# Swaps in a nanobody directed at LSm1

The nanobody covered a surface of helices, neighbouring strands and loops on U6 snRNA-associated Sm-like protein LSm1 from Rhabditida. All structures and binding changes described here were predicted by computation, not observed in experiments.

Target sequence: MELPDPYLAGAVSLLESLGKKVIVQLRDSRTLIGILSSIDQFGNLVLDETIERIHVDKCYGDIPRGVFLIRGENVVLTGEIDETKKVDLKEVDVTEILNMQQEKIEEKKAEIERRVKILADKGYNISEEKMRYSELLLEDIY

Starting binder sequence: QVQLVESGGGLVQAGGSLRLSCAASGSFFDYGLIGWYRQAPGKQRELVAAILTPTSESYADSVKGRFTLSRDNAKNTVYLQMNSLKPEDTAVYYCNVIDPWDYWGQGTQVTVSS

Backbone model:
Amino acid sequence: MELPDPYLAGAVSLLESLGKKVIVQLRDSRTLIGILSSIDQFGNLVLDETIERIHVDKCYGDIPRGVFLIRGENVVLTGEIDETKKVDLKEVDVTEILNMQQEKIEEKKAEIERRVKILADKGYNISEEKMRYSELLLEDIY
Amino acid sequence: QVQLVESGGGLVQAGGSLRLSCAASGSFFDYGLIGWYRQAPGKQRELVAAILTPTSESYADSVKGRFTLSRDNAKNTVYLQMNSLKPEDTAVYYCNVIDPWDYWGQGTQVTVSS
């Protein structure tokens, strides 16, 4: 049976990755890396020895998450990870990467607040939450 | 997004101890990373201790060996035991999920006098 290429590539790739270390990107932009231990008929994943990898500037840090269940509807991207390849990023510890992330998000919150005020002065009423998700790019999707 | 309520702050002499409590509502607590943050006047809020998994924790270097996390899952409560307190530990302490987009509560004031 010949399936459409998108379905075949997706389904076959995931099945071939059982027991292997995979990278999963979620709809909320989180990146998870772990051993793919199961896939169910709805595309839900279970990862073992999972870390959440956070990138800030040229640094990254890994948060241990353990056994992690991922709802299939939240998966944006999957791939196998090749740990033999070097990355041009500096690893920092969990507390440091989380604090770096918080600083970046606080900067973004301030920018969003400023943009909402500018738009409000021009007669547009956009909530900070909608502006956060849009980041100008989401308006091109709708 | 779960609301967490902090308590247990106060005034203590340097070298003293305090135990902060963080009470959670709802079942969200079971799946979230929980962190204790602090913010001194004029400084950015910083994460000082975090529960990462049911059996693992992380601490900032400035508090390692002095602060200890514990949890009571039956009460949906996380505790931060703070020993050997220093004036530098003076701050408003917050308990929150580790999600930089969440809003912050009022916190609990810890003041360490020299």

Numbering ran sequentially along each chain, not by an antibody scheme. Each trial modified the incumbent, the best design so far.

## Trial 1: F28I, G32I, L52T, W101L

With F28I, G32I, L52T and W101L in place, the target was predicted to be engaged worse than by the incumbent. Binder W101 in CDR3 had rested against target I105, K108, K109, I112 and R132, and binder L52 in CDR2 against target P64 and V94. The two CDR1 positions had lacked stable contacts. No reliable pose emerged, possibly because the smaller replacements at 52 and 101 buried less surface.

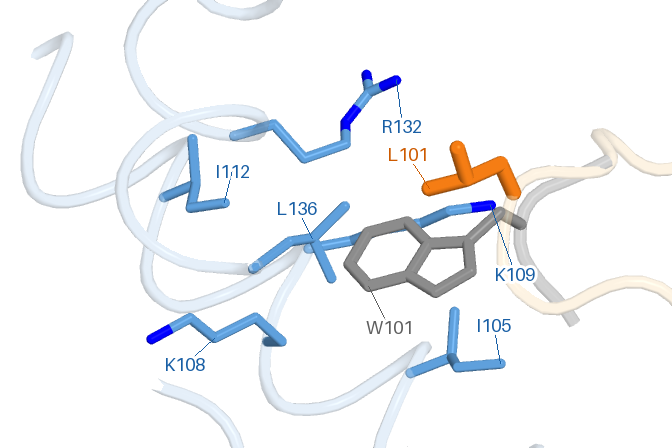
W101L is shown with the old side chain gray, the new one orange, and target residues including I105, K109 and R132 blue. Throughout, dashed lines are the polar contacts of just the one model drawn; only those that persist from model to model count as bonds in the text.

## Trial 2: T53L, S58N, P100E, W101Q

T53L, S58N, P100E and W101Q probably left the binder binding less tightly, as modelled. In CDR2, T53 had contacted target R65, and binder S58 had hydrogen-bonded to target T95. Binder P100 had lain against target Q101, Q102 and I105. The variant could not be placed confidently; flexible polar residues may have substituted poorly for the two CDR3 rings.

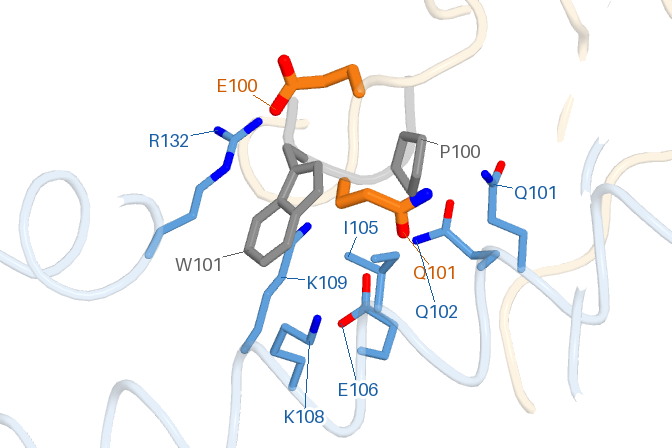
P100E and W101Q are overlaid on the earlier pose near target Q101, I105 and K109.

## Trial 3: T53Q, S58M, P100Q, W101E

With T53Q, S58M, P100Q and W101E in place, the binder was predicted to underperform the incumbent. Its pose was uncertain. Methionine lacked serine's hydroxyl for bonding to target T95, and glutamate, despite nearby positive charges, may not have replaced tryptophan's broad packing face.

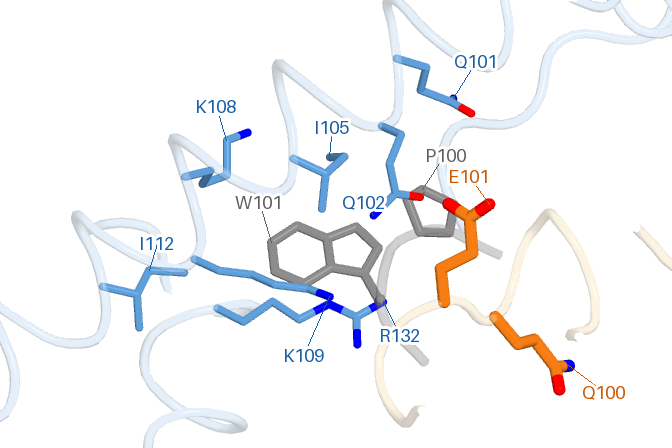
W101E and P100Q are overlaid on the earlier pose near target I105, K108 and R132.

## Trial 4: L33S, L52Q, S56K, P100I

Bearing L33S, L52Q, S56K and P100I, the binder was predicted to bind less strongly. L33 in CDR1 had touched target I63 and R65, while binder S56 had grazed target P64. No dependable pose resulted. Lost leucine packing, added positive charge near target R65, or a less rigid CDR3 could each have contributed.

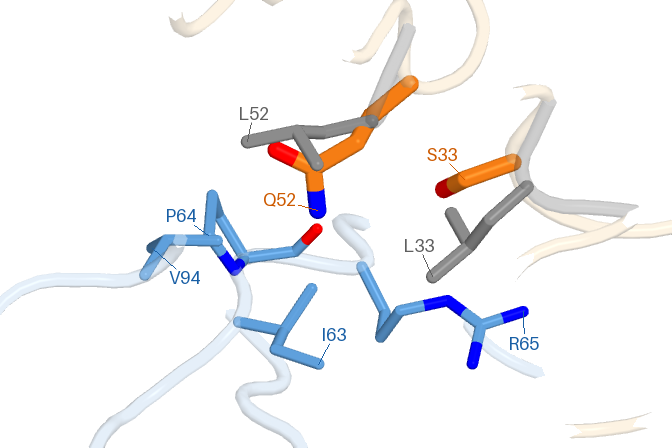
L52Q and L33S are overlaid on the earlier pose near target I63, P64, R65 and V94.

## Trial 5: T53W

After T53W, the modelled interface was plausibly less stable. The threonine had nestled against target R65, and this swap alone left the pose unresolved, suggesting too little room for an indole beside the strand.

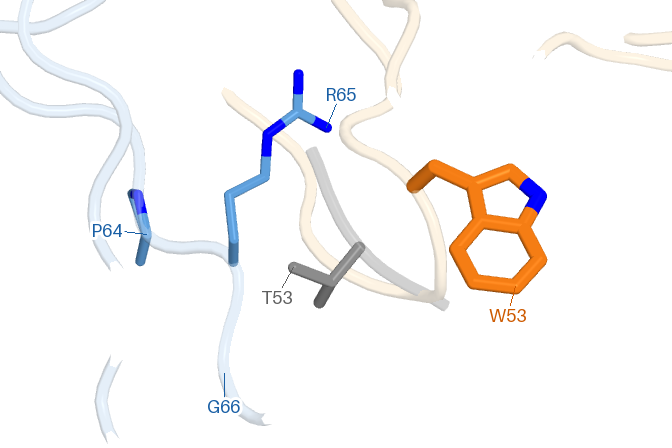
T53W is shown beside target P64, R65 and G66.

## Trial 6: Y31W, T53L, S58T, Y59S

With Y31W, T53L, S58T and Y59S, predicted engagement was worse than the incumbent's. Binder Y31 and Y59 had only brushed target R65 and T95, respectively. Threonine preserved a hydroxyl at binder position 58, while leucine enlarged position 53 and may have crowded it. Without a trustworthy pose, the cause remained open.

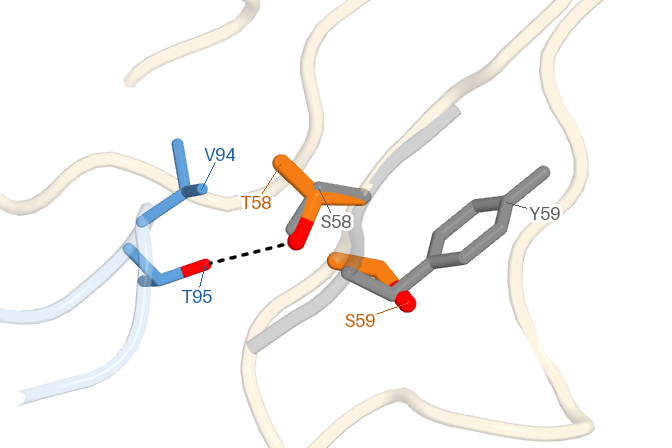
S58T and Y59S are shown beside target V94 and T95.

## Trial 7: L52K

L52K probably loosened binding, according to the prediction. Leucine had covered the nonpolar target residues P64 and V94, where burying a charge was presumably costly. No convincing pose emerged, and the starting design remained the incumbent.

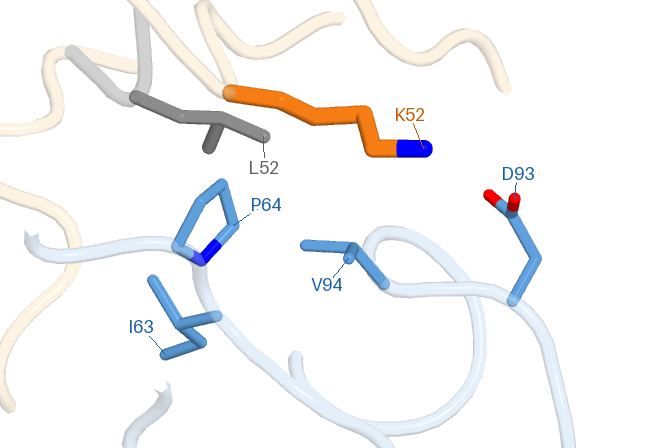
L52K is shown beside target I63, P64, D93 and V94.

## Trial 8: L33N, P54S, S58H, I98Y

With L33N, P54S, S58H and I98Y, the binder was predicted to far outperform the incumbent, and replaced it. Binder N33 exchanged packing for a hydrogen bond to target R65. Binder H58 retained contact with target V94 and T95 and added a bond to the latter's backbone. In CDR3, Y98 left target L98 to lie against target Q101 and Y142, hydrogen-bonding to the glutamine. Binder position 54 still had no consistent partner.

The pose shifted, giving binder D102 a salt bridge to target K109 but placing it near the like-charged target E106. Better polar pairing plausibly explained the gain, though no swap was isolated.

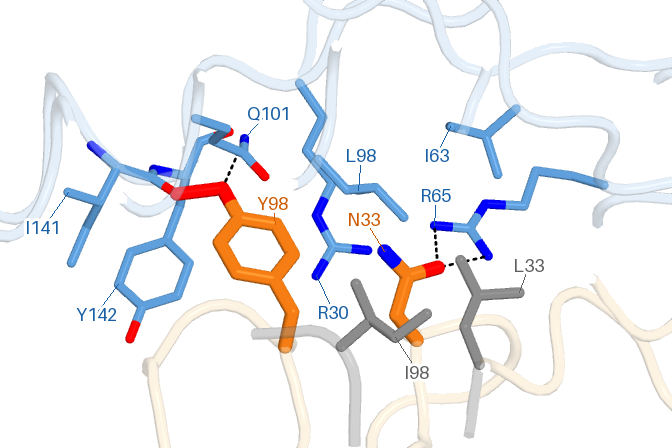
I98Y and L33N are shown near target R65, L98, Q101 and Y142.

## Trial 9: D30S, G32E, T53V, P100S

Bearing D30S, G32E, T53V and P100S, the binder was expected to bind far less strongly. In the incumbent, P100 had come to rest on target D28, while binder G32 and T53 bordered target R65. The variant had no reliable placement; a loosened CDR3 or added bulk in CDR1 may have been responsible.

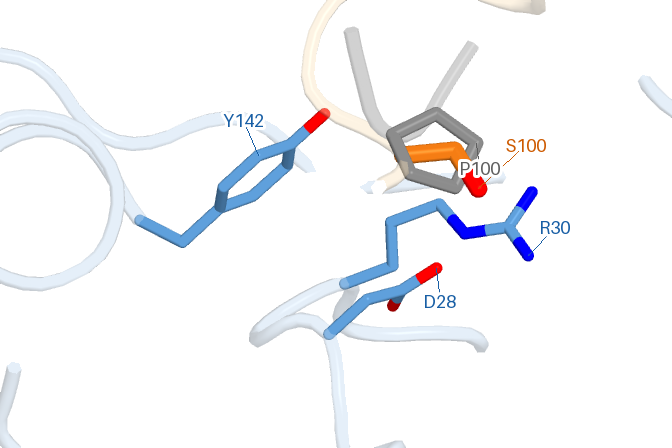
P100S is shown near target D28, R30 and Y142.

## Trial 10: D30G

After D30G, the computed interface was plausibly more stable, and the swap was carried forward. Neither residue at this CDR1 position touched the target consistently, but neighbouring binder F29 gained packing against target D28. Glycine may have helped indirectly by letting the loop settle differently.

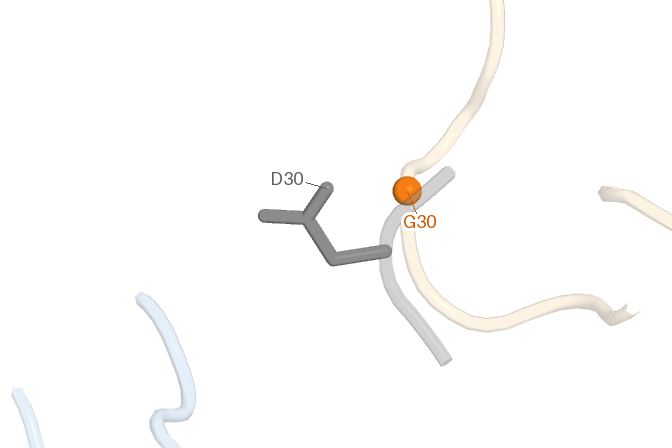
D30G is shown with the old binder overlaid on the new pose and no target residue close enough to draw.

## Trial 11: N33L, D99A, D102E, Y103F

With N33L, D99A, D102E and Y103F, the target was predicted to be engaged far worse than by the incumbent. Leucine could not reproduce binder N33's hydrogen bond to target R65, and D102E altered the salt-bridge partner of target K109. These changes may have outweighed removing binder D99's charge near target D28, although the pose was undetermined.

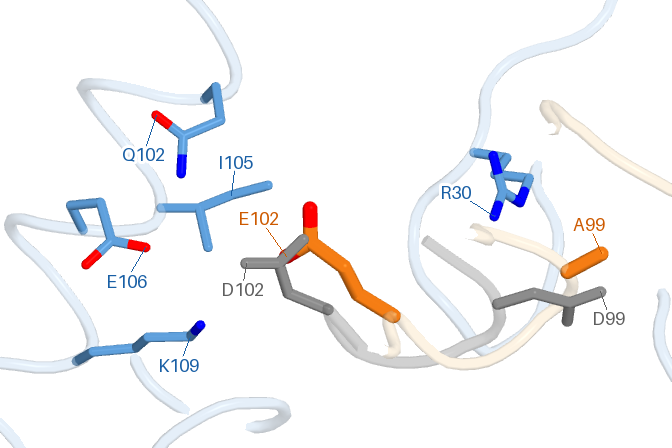
D102E and D99A are overlaid on the earlier pose near target R30, E106 and K109.

## Trial 12: D102E

D102E alone probably left the modelled binder bound less tightly. The longer acid gained a hydrogen bond to target Q102 and kept touching target I105, but lost its packing and salt bridge with target K109. It stayed near target E106, so repulsion presumably persisted without the compensating attraction.

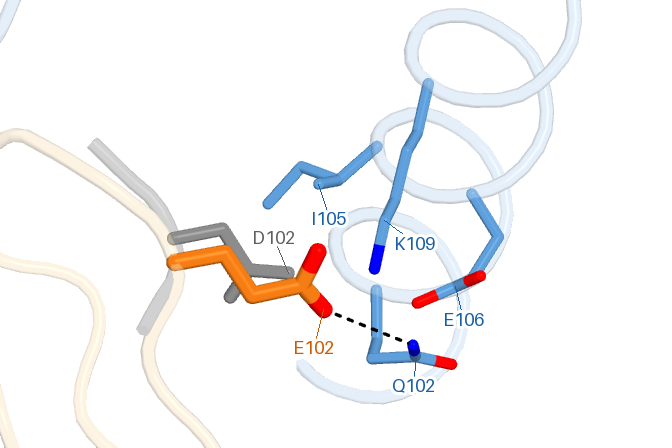
D102E is shown beside target Q102, I105, E106 and K109.

## Trial 13: G32D

With G32D, the binder underperformed the incumbent in the prediction. Glycine had skimmed target R30, and aspartate merely skimmed target R65. Binder Y31 lost its packing against target L26 and F68 and its bond to the backbone of target R71. The loop apparently surrendered contacts without securing a partner for its new charge.

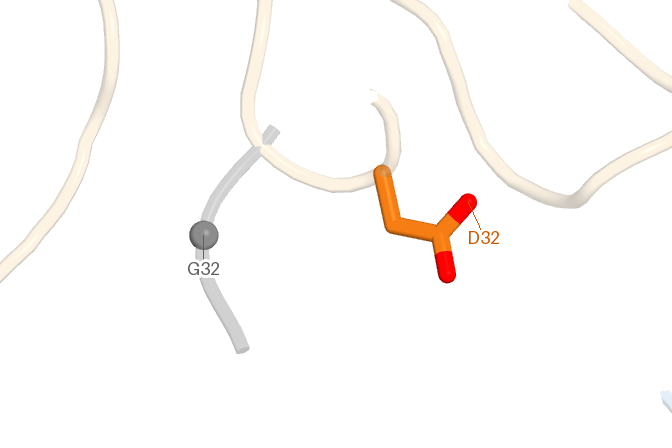
G32D is shown with the old binder overlaid on the new pose and no target residue within drawing range.

## Trial 14: Y31F, T53E, Y98E

Bearing Y31F, T53E and Y98E, the binder was predicted to bind far more weakly. Phenylalanine lacked the hydroxyl through which binder Y31 had probably bonded to target N74 and the target R71 backbone. Y98E removed a ring lying against target Q101 and I105, and T53E lengthened the residue beside target R65. No credible pose was available to separate these effects.

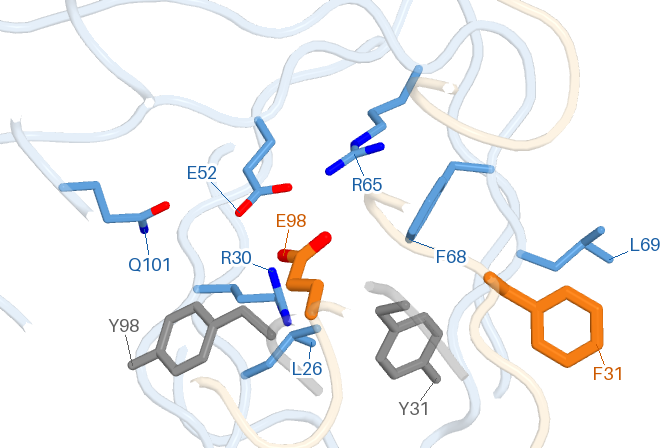
Y31F and Y98E are overlaid on the earlier pose near target L26, R30, F68 and Q101.

## Trial 15: G32D, T53S, D102S

After G32D, T53S and D102S, the predicted interface was plausibly more stable, and this variant became the incumbent. Binder D32 now formed a salt bridge with target R30 and bonded through its backbone to target R65, which binder S53 still touched. Binder S102 gave up the salt bridge but shed the charge near target E106, hydrogen-bonding to target Q102 and, through its backbone, to target K109.

Binder Y31 again lost packing. Since G32D alone had been unfavorable, its companions may have enabled the new pairing.

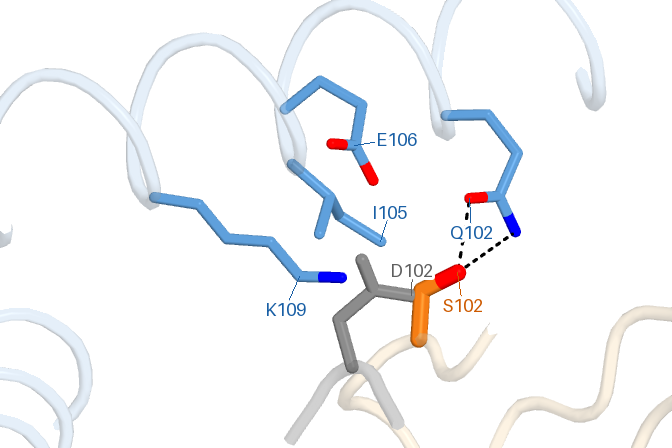
D102S is shown beside target Q102, I105, E106 and K109.

## Trial 16: L52M, S56D, N96R, Y103F

L52M, S56D, N96R and Y103F probably left binding far weaker, as computed. Binder L52 had fitted against target I63 and P64, and binder S56 against the same proline, while binder N96 and Y103 had made only glancing contacts. The pose became uncertain, perhaps through disturbed strand packing or poorly accommodated charges.

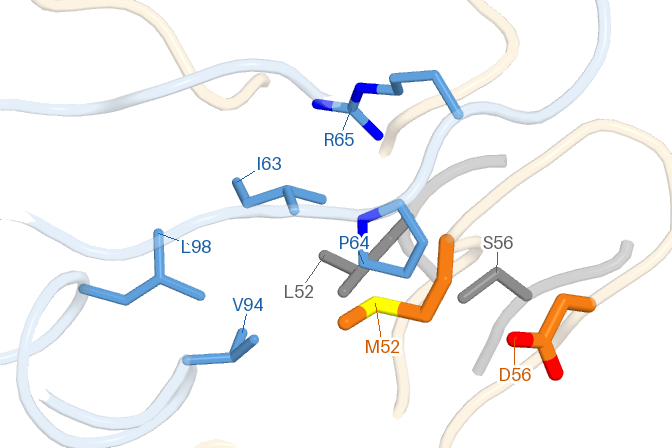
L52M and S56D are shown near target I63, P64 and R65.

## Combined swaps

The best design came from trial 15 and was predicted to bind far better than the start. It carried D30G, G32D, L33N, T53S, P54S, S58H, I98Y and D102S.

Final binder sequence: QVQLVESGGGLVQAGGSLRLSCAASGSFFGYDNIGWYRQAPGKQRELVAAILSSTSEHYADSVKGRFTLSRDNAKNTVYLQMNSLKPEDTAVYYCNVYDPWSYWGQGTQVTVSS

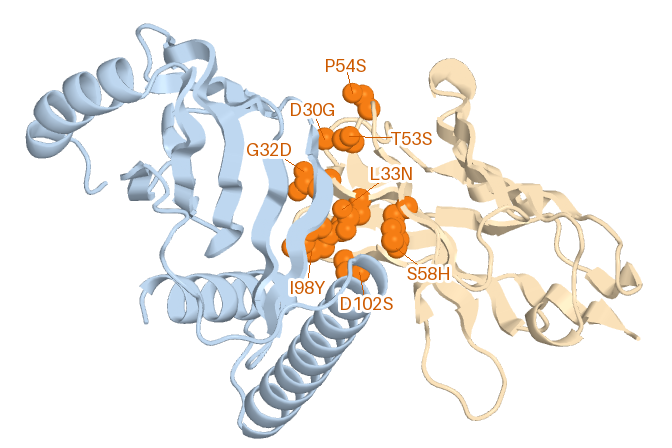
The final complex is shown with the target pale blue, the binder pale orange, and side chains differing from the start as orange spheres.

## What the predictions favored

Along the target's helices, the predictions favored aromatic binder residues: W101 across target I105, K109 and I112, Y98 at target Q101, and H58 at target V94 and T95. Neutral S102 in the binder supplied hydrogen bonds without repelling target E106.

At the strands, they favored nonpolar L52, a small residue at 53 and hydrogen-bonding N33 in the binder, facing target I63 to R65. Binder G30 apparently helped indirectly, whereas binder D32 paired with target R30 only alongside other swaps.

Single swaps argued against lysine at binder position 52, tryptophan at 53 and glutamate at 102. Every variant replacing binder P100 or W101 also fared worse, favoring their retention, although neither was tested alone.